Designing a minibinder against dimethyladenosine transferase

Target, dimethyladenosine transferase (possibly a single domain): MTVSVIDTGPHQISRSVLVAAPVSDLFAIVADPRRHRELDGSGTVRATVSGPPRLAAGATFSVNMKAFGLPYRITSRVTAFEEDRLIEWRHPVGHRWRWQFSPESNGSTRVTETFDYSGMGRIKATIRYYDLIRAPKANAAGIEATLTQLQARYAPPGPTTT

Starting binder, 85 residues: MVENLTPEQRAKLAAEILKNVFGIDPKYVPLEVLQNPKVVEALLAVQLELYKAIKKEEFPDDPEKAEKEAKKFAKEFIEKLKESQ

Predicted starting complex, target first:
């Protein structure tokens, strides 16, 4: 199964994958901020997360970060929440992360992840900065890695076992 | 200030901002982009906007203080980079 490219408009990067798991299982991972490290395609950062045990409309969650020993805190706000269908949150800089879930009759779920930088506040120059730093291309690769890893987590054992 | 950094320092700074601000694994960005002074300047500008947003929530009724604190924090970031090398 391969990750599909989805065109959702300008300044948005969307990818979709079919995952062999019930929608409630996949939604629960994204709805729990402490499980977001399971969605990180790089798999290496162990930032401290604070927030509710489960996201809901209007909730916030925070990640305690360090850069060169200097601590700081990123607080995101949930901007859309629909049980088993949609979770979206806004980063303080203004871009949004969106997760969408569509159950299929065979018990699988289509999962779509979107990086949306179209609504970057009052500063249009920030969109051009995102393009200059190749954030869309890098985020596309990161999303594809995350979705591939998520799909593999629920895949049956491969047929090439020796 | 960016031109006073070595290419290695610029790449380290760029990689850290990409990871911490954008959630981007730096391995997906070519080294020459990470070392490019214009790219690093753009990353620093977005990082300053991040710190402004953070400080605005801490000081919602005092925008001058929020901006001052954001600039102070951004300056410390560069100082800490230099100390880490």
């Amino acid at each position: 199964m391969t990750v599909s490219v989805i065109d959702t408009g300008p300044h948005q990067i969307s990818r979709s994958v079919l995952v062999a798991a019930p929608v409630s299982d996949l939604f629960a991972i994204v709805a729990d901020p402490r499980r977001h490290r399971e969605l990180d395609g790089s798999g290496t950062v162990r930032a401290t997360v604070s927030g509710p045990p489960r996201l809901a409309a209007g909730a916030t969650f925070s990640v305690n970060m360090k850069a060169f020993g200097l601590p700081y805190r990123i607080t995101s706000r949930v901007t859309a929440f629909e049980e088993d269908r949609l979770i979206e949150w806004r980063h303080p800089v203004g871009h949004r992360w969106r997760w969408q879930f569509s159950p299929e009759s065979n018990g699988s779920t289509r999962v779509t992840e979107t990086f949306d930088y179209s609504g970057m506040g009052r500063i249009k120059a920030t969109i051009r900065y995102y393009d200059l730093i190749r954030a869309p291309k890098a985020n596309a690769a990161g999303i594809e890695a995350t979705l591939t890893q998520l799909q593999a987590r629920y895949a049956p054992p491969g047929p090439t076992t020796t | 200030m960016v031109e006073n950094l070595t290419p290695e320092q610029r790449a380290k700074l760029a990689a850290e901002i990409l990871k911490n601000v954008f959630g981007i694994d730096p391995k997906y960005v070519p080294l020459e982009v990470l070392q490019n002074p214009k790219v690093v300047e753009a990353l620093l500008a977005v990082q300053l906007e991040l710190y402004k947003a953070i400080k605005k929530e801490e000081f919602p009724d005092d925008p001058e203080k929020a901006e001052k604190e954001a600039k102070k924090f951004a300056k410390e970031f560069i100082e800490k980079l230099k100390e880490s090398q």

The site is largely hydrophobic. Binder helices 1 and 4 meet target Ala67, Phe68, Leu70 and Tyr72, while helix 3 runs from target Ile133 and Tyr129 to His91, Pro92 and Val93. The binder loop after helix 1 lies against target Ser42, Ala138 and Asn139.

All structures and binding effects described here come from computational prediction, not from experiments. Each step mutates the reference, the best design up to that point, and is compared with it.

Step 1. What do E16V, D25I and A42L do together? Result: The variant is a poorer predicted binder and is dropped. Binder Val16 loses target Ala67, while Ile25 and Leu42 keep the partners of the residues they replace. The binder also shifts, giving up contacts with target Ile123, Tyr130 and Ala138. No single mutation can be blamed.

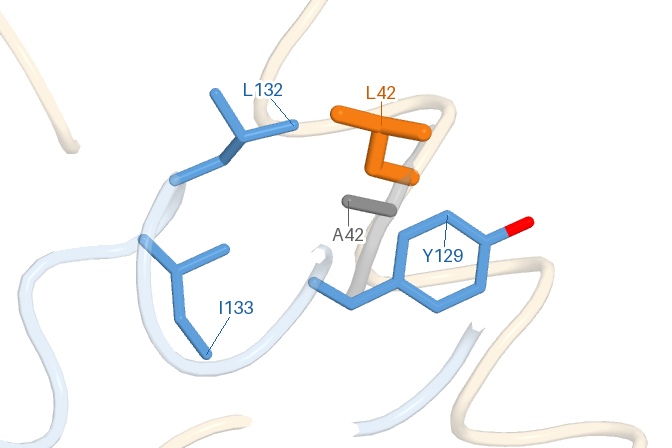
A42L beside target Tyr129, Leu132 and Ile133, with the old side chain gray, the new one orange and target residues blue. Each close-up shows one of several predicted models, with close polar atoms joined by dashes; the discussion ignores those that don't recur across predictions.

Step 2. What follows from F73W and E76R in helix 4? Result: Predicted binding is about the same, so the reference stays. Binder Trp73 keeps target Tyr72 but leaves Leu70, which binder Arg76 now lies against. The two changes may offset each other.

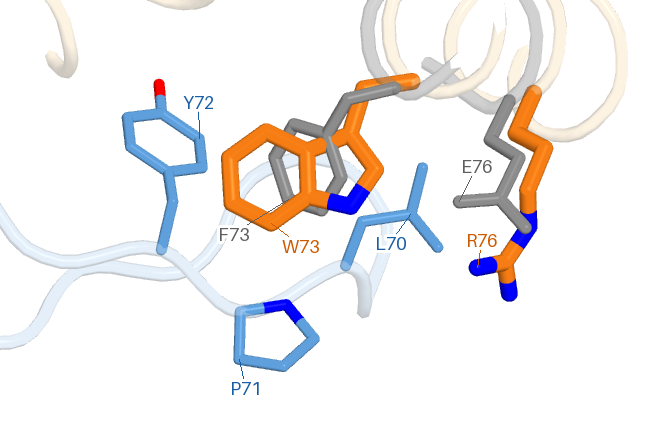
F73W and E76R near target Leu70, Pro71 and Tyr72.

Step 3. How does E16M in helix 1 fare? Result: It makes no clear difference to predicted binding and is not kept. Methionine covers target Ala67 and Phe68 just as glutamate does, suggesting that the charge matters little here.

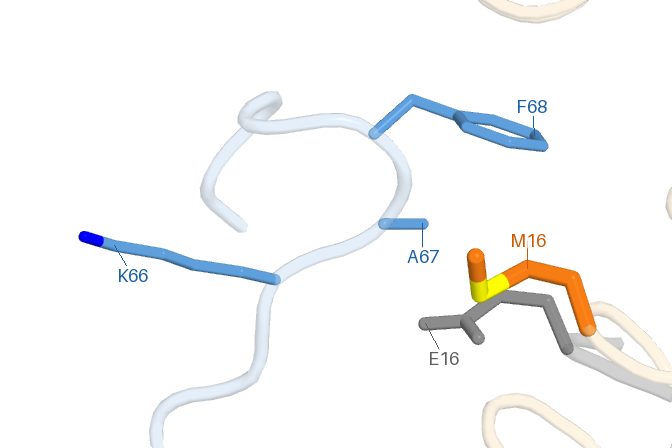
E16M with target Lys66, Ala67 and Phe68.

Step 4. What is the effect of K12Y with L50Y? Result: This design is predicted to bind more weakly and is set aside. Binder Tyr12 still meets target Phe68. Binder Tyr50 gains a hydrogen bond to the backbone of target Arg73 but loses leucine's contact with His91, and binder Ile24 parts from target Ala138 and Asn139. The ring may be too bulky at position 50, though it is not tested alone.

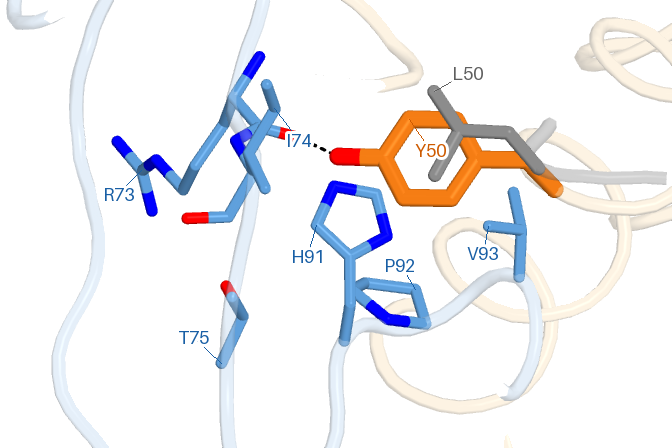
L50Y among target Arg73, Ile74, His91, Pro92 and Val93.

Step 5. What happens with L50V, F73M and L81F? Result: Predicted binding holds level, and none is adopted. The shorter binder Val50 no longer reaches target Ile74 or Pro92, and binder Met73 loses target Leu70. Binder Phe81 stays on target Phe68, whose backbone gains a hydrogen bond to binder Glu16, perhaps compensating.

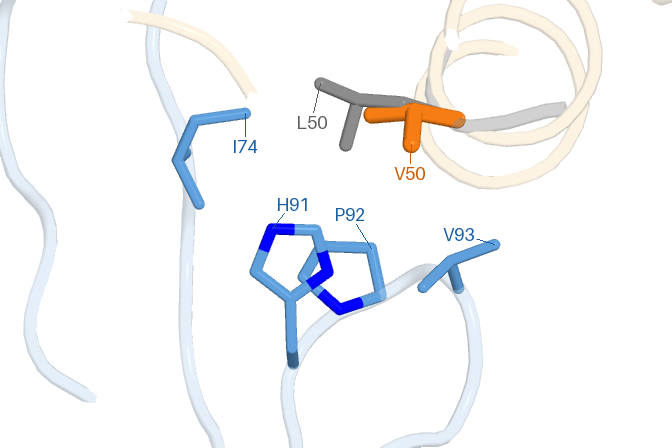
L50V facing target Ile74, His91, Pro92 and Val93.

Step 6. How do F22I, F73I and L81V compare with the reference? Result: The variant is a comparable predicted binder and is not retained. Binder Ile22 only grazes target Tyr130 and Ile133, where phenylalanine rests, and binder Ile73 has no stable partner. Binder Val81 keeps target Phe68. New contacts from binder Glu16 and Tyr51 may make up for the losses.

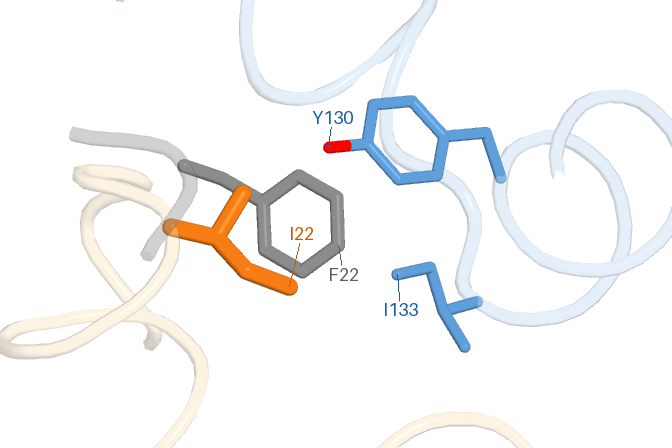
F22I next to target Tyr130 and Ile133.

Step 7. What comes of N20W, D25L and Y28M? Result: The design is predicted to bind far more weakly and is discarded. In the reference, binder Asn20 hydrogen-bonds to target Tyr72 and touches Met65, while binder Asp25 meets target Ser42 and binder Tyr28 covers target Ala141 and Gly142. The variant cannot be placed reliably, so its contacts offer no explanation.

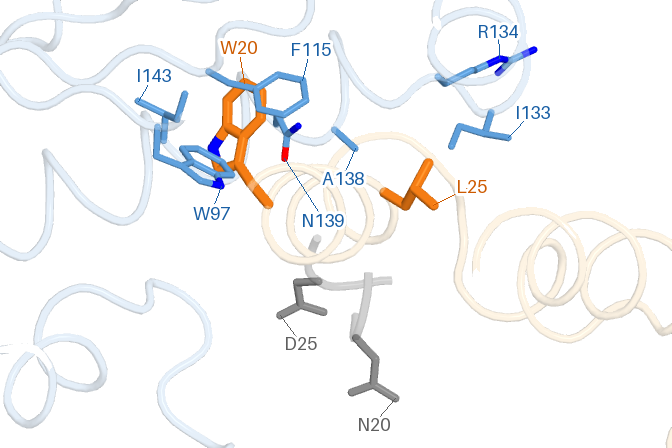
N20W and D25L overlaid on the reference pose, with target Trp97, Phe115, Ala138 and Asn139.

Step 8. What does V21Y in helix 1 do? Result: It gives a poorer predicted binder, so valine stays. Tyrosine reaches target Ile74, but the backbone hydrogen bond to target His91 disappears, as do contacts with target Tyr130, Ala138 and Asn139. A large ring here probably disturbs the surrounding fit.

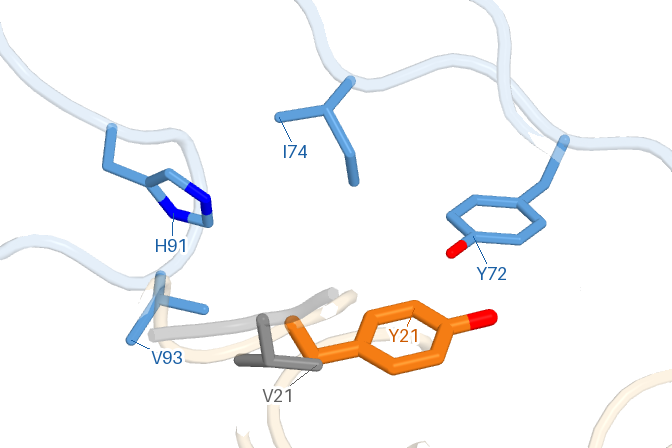
V21Y amid target Tyr72, Ile74, His91 and Val93.

Step 9. How does G23H, in the loop after helix 1, fare? Result: The variant is predicted to bind more tightly and becomes the reference. Glycine has no lasting contact, whereas histidine hydrogen-bonds to target Thr44 and leans on Trp97. Its polar ring seems suited to this pairing of a hydroxyl and an aromatic surface. Next door, binder Phe22 exchanges target Ile133 for Met120 and gains a backbone hydrogen bond to target Asn139.

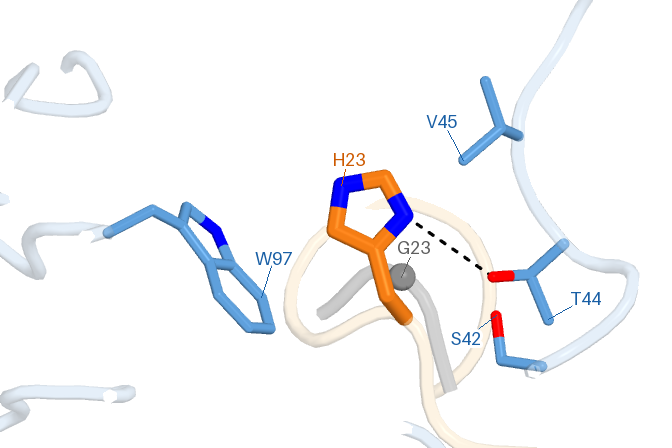
G23H with target Ser42, Thr44, Val45 and Trp97.

Step 10. What is the effect of V21E with A42L? Result: This is a better predicted binder, and both mutations carry forward. Binder Glu21 keeps the backbone hydrogen bond to target His95 and adds hydrogen bonds to Tyr72 and His91, which valine's side chain cannot make. Binder Leu42 extends beyond target Tyr129 to Ala125 and Thr126. The new bonds are a plausible cause, since A42L also appears in the poorer design of step 1, but neither mutation is isolated.

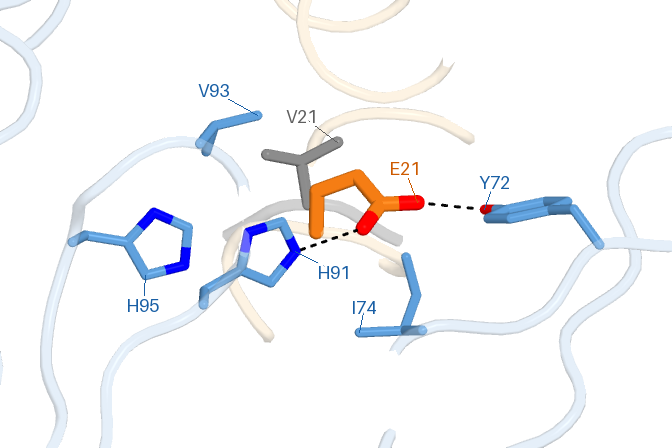
V21E near target Tyr72, His91 and His95.

Step 11. What follows from I24V, L42E and L50V? Result: Predicted binding is weaker, and the reference stands. Binder Val24 loses target Ala135 and Ala138, and binder Val50 loses target Tyr72 and Pro92. Binder Glu42 hydrogen-bonds to target Thr126 but leaves Ala125. The bonds from binder His23 to target Ser42 and Thr44 also vanish. L50V is tolerated in step 5, so it need not be the cause.

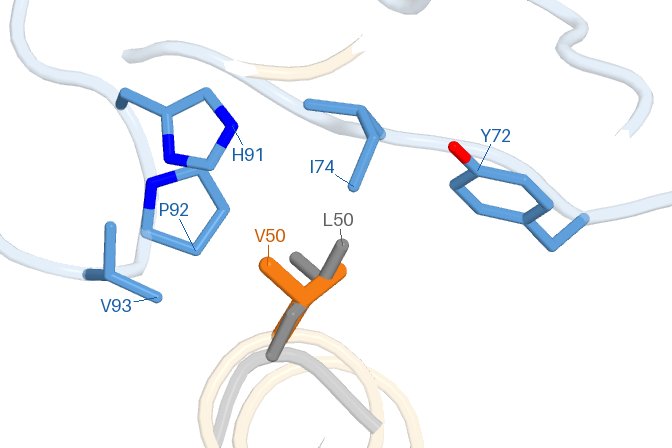
L50V alongside target Tyr72, Ile74, Pro92 and Val93.

Step 12. What happens with H23G, L42A and L81A? Result: The variant is a far poorer predicted binder and is rejected. Binder Gly23 gives up all of histidine's contacts, with target Ser42, Thr44, Val45 and Trp97. Binder Ala42 trades target Ala125 and Thr126 for Leu132, while binder Ala81 still touches target Phe68. Binder Asn20 and Glu21 each lose a hydrogen bond too. Step 9 suggests that removing histidine accounts for part of the drop.

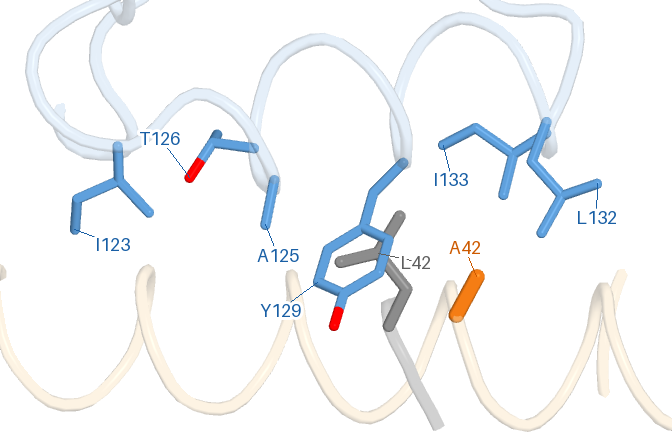
L42A beside target Ala125, Thr126, Tyr129 and Leu132.

Step 13. What do Y51F, F73Y and E76L do? Result: The design is predicted to bind more tightly and takes over as the reference. Binder Phe51 settles against target Tyr72, which the tyrosine only brushes. Binder Tyr73 keeps target Leu70 and hydrogen-bonds to the Pro71 backbone, presumably through its added hydroxyl. Binder Leu76 gives target Leu70 a nonpolar neighbor in place of a charged one. Any of the three may contribute.

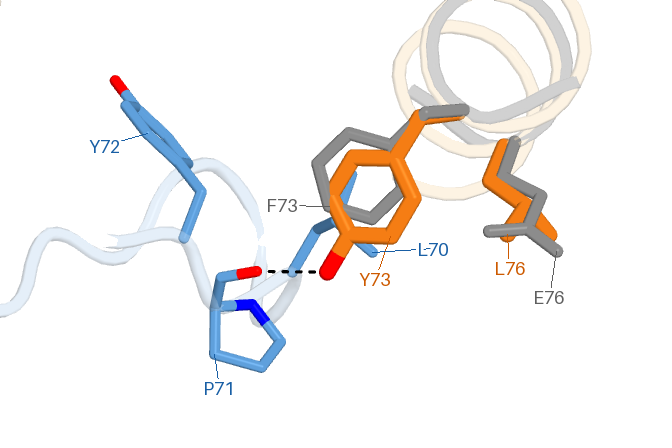
F73Y and E76L with target Leu70, Pro71 and Tyr72.

Step 14. How does K19A in helix 1 fare? Result: Predicted binding is essentially unchanged, and lysine stays. Alanine scarcely reaches target Thr44, so lysine's contact there appears to add little.

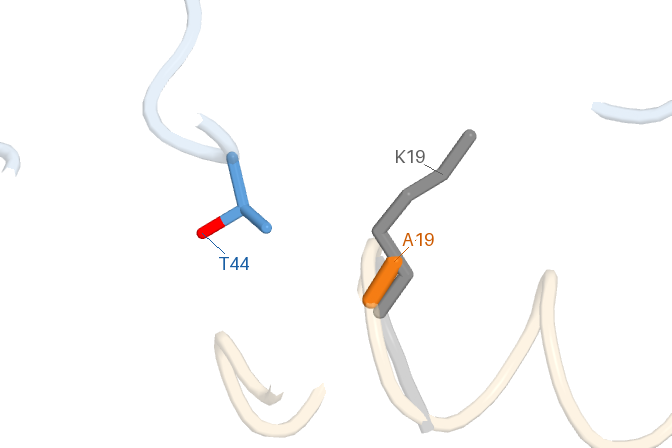
K19A next to target Thr44.

Step 15. What comes of F22T with E49M? Result: The pair yields a poorer predicted binder and is not kept. Binder Thr22 retains target Tyr130 and the backbone bond to Asn139 but loses His95, Phe115 and Met120. Binder Met49 keeps target Ile123 and adds Val93, yet cannot form glutamate's salt bridge with target Arg122. Either loss could explain the outcome.

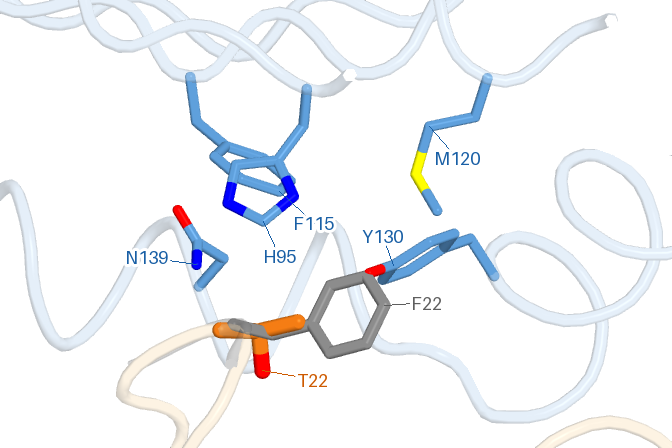
F22T among target His95, Phe115, Met120, Tyr130 and Asn139.

The best design is that of step 13, carrying V21E, G23H, A42L, Y51F, F73Y and E76L. It is a far better predicted binder than the start, and its interface is modelled with confidence.

Final binder: MVENLTPEQRAKLAAEILKNEFHIDPKYVPLEVLQNPKVVELLLAVQLELFKAIKKEEFPDDPEKAEKEAKKYAKLFIEKLKESQ

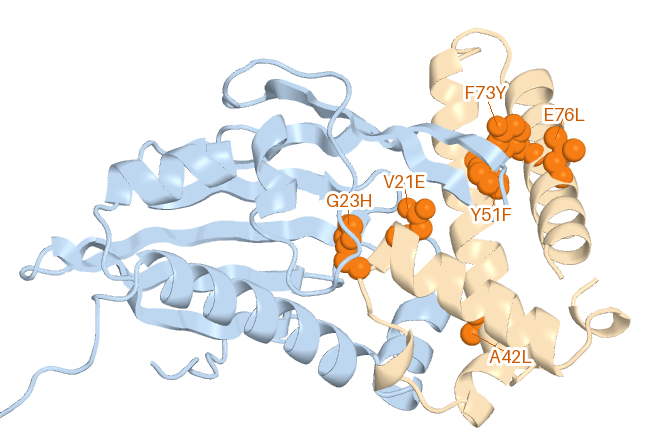
The final complex, with the target pale blue, the binder pale orange and side chains that differ from the start as orange spheres.

Against this target, the predictions favor a hydrogen-bonding cluster where binder helix 1 ends. The clearest case is histidine at 23, facing target Thr44 and Trp97. Glutamate at 21 and asparagine at 20 both bond to target Tyr72, and the glutamate also engages target His91.

The other preferences rest on combined mutations and are less certain. Beside the cluster, the predictions favor phenylalanine at 22, at least once binder His23 is present, and isoleucine at 24. Helix 3 does well with leucines at 42 and 50, phenylalanine at 51, and glutamate at 49 opposite target Arg122. In helix 4, tyrosine at 73 and leucine at 76 suit the target strand around Leu70. Binder positions 16 and 19 tolerate methionine and alanine, respectively.

The predictions disfavor tyrosine at 21 and glycine at 23. They also argue against combinations that put tyrosine at 50, shorten 24 and 50 while charging 42, or place tryptophan, leucine and methionine at 20, 25 and 28.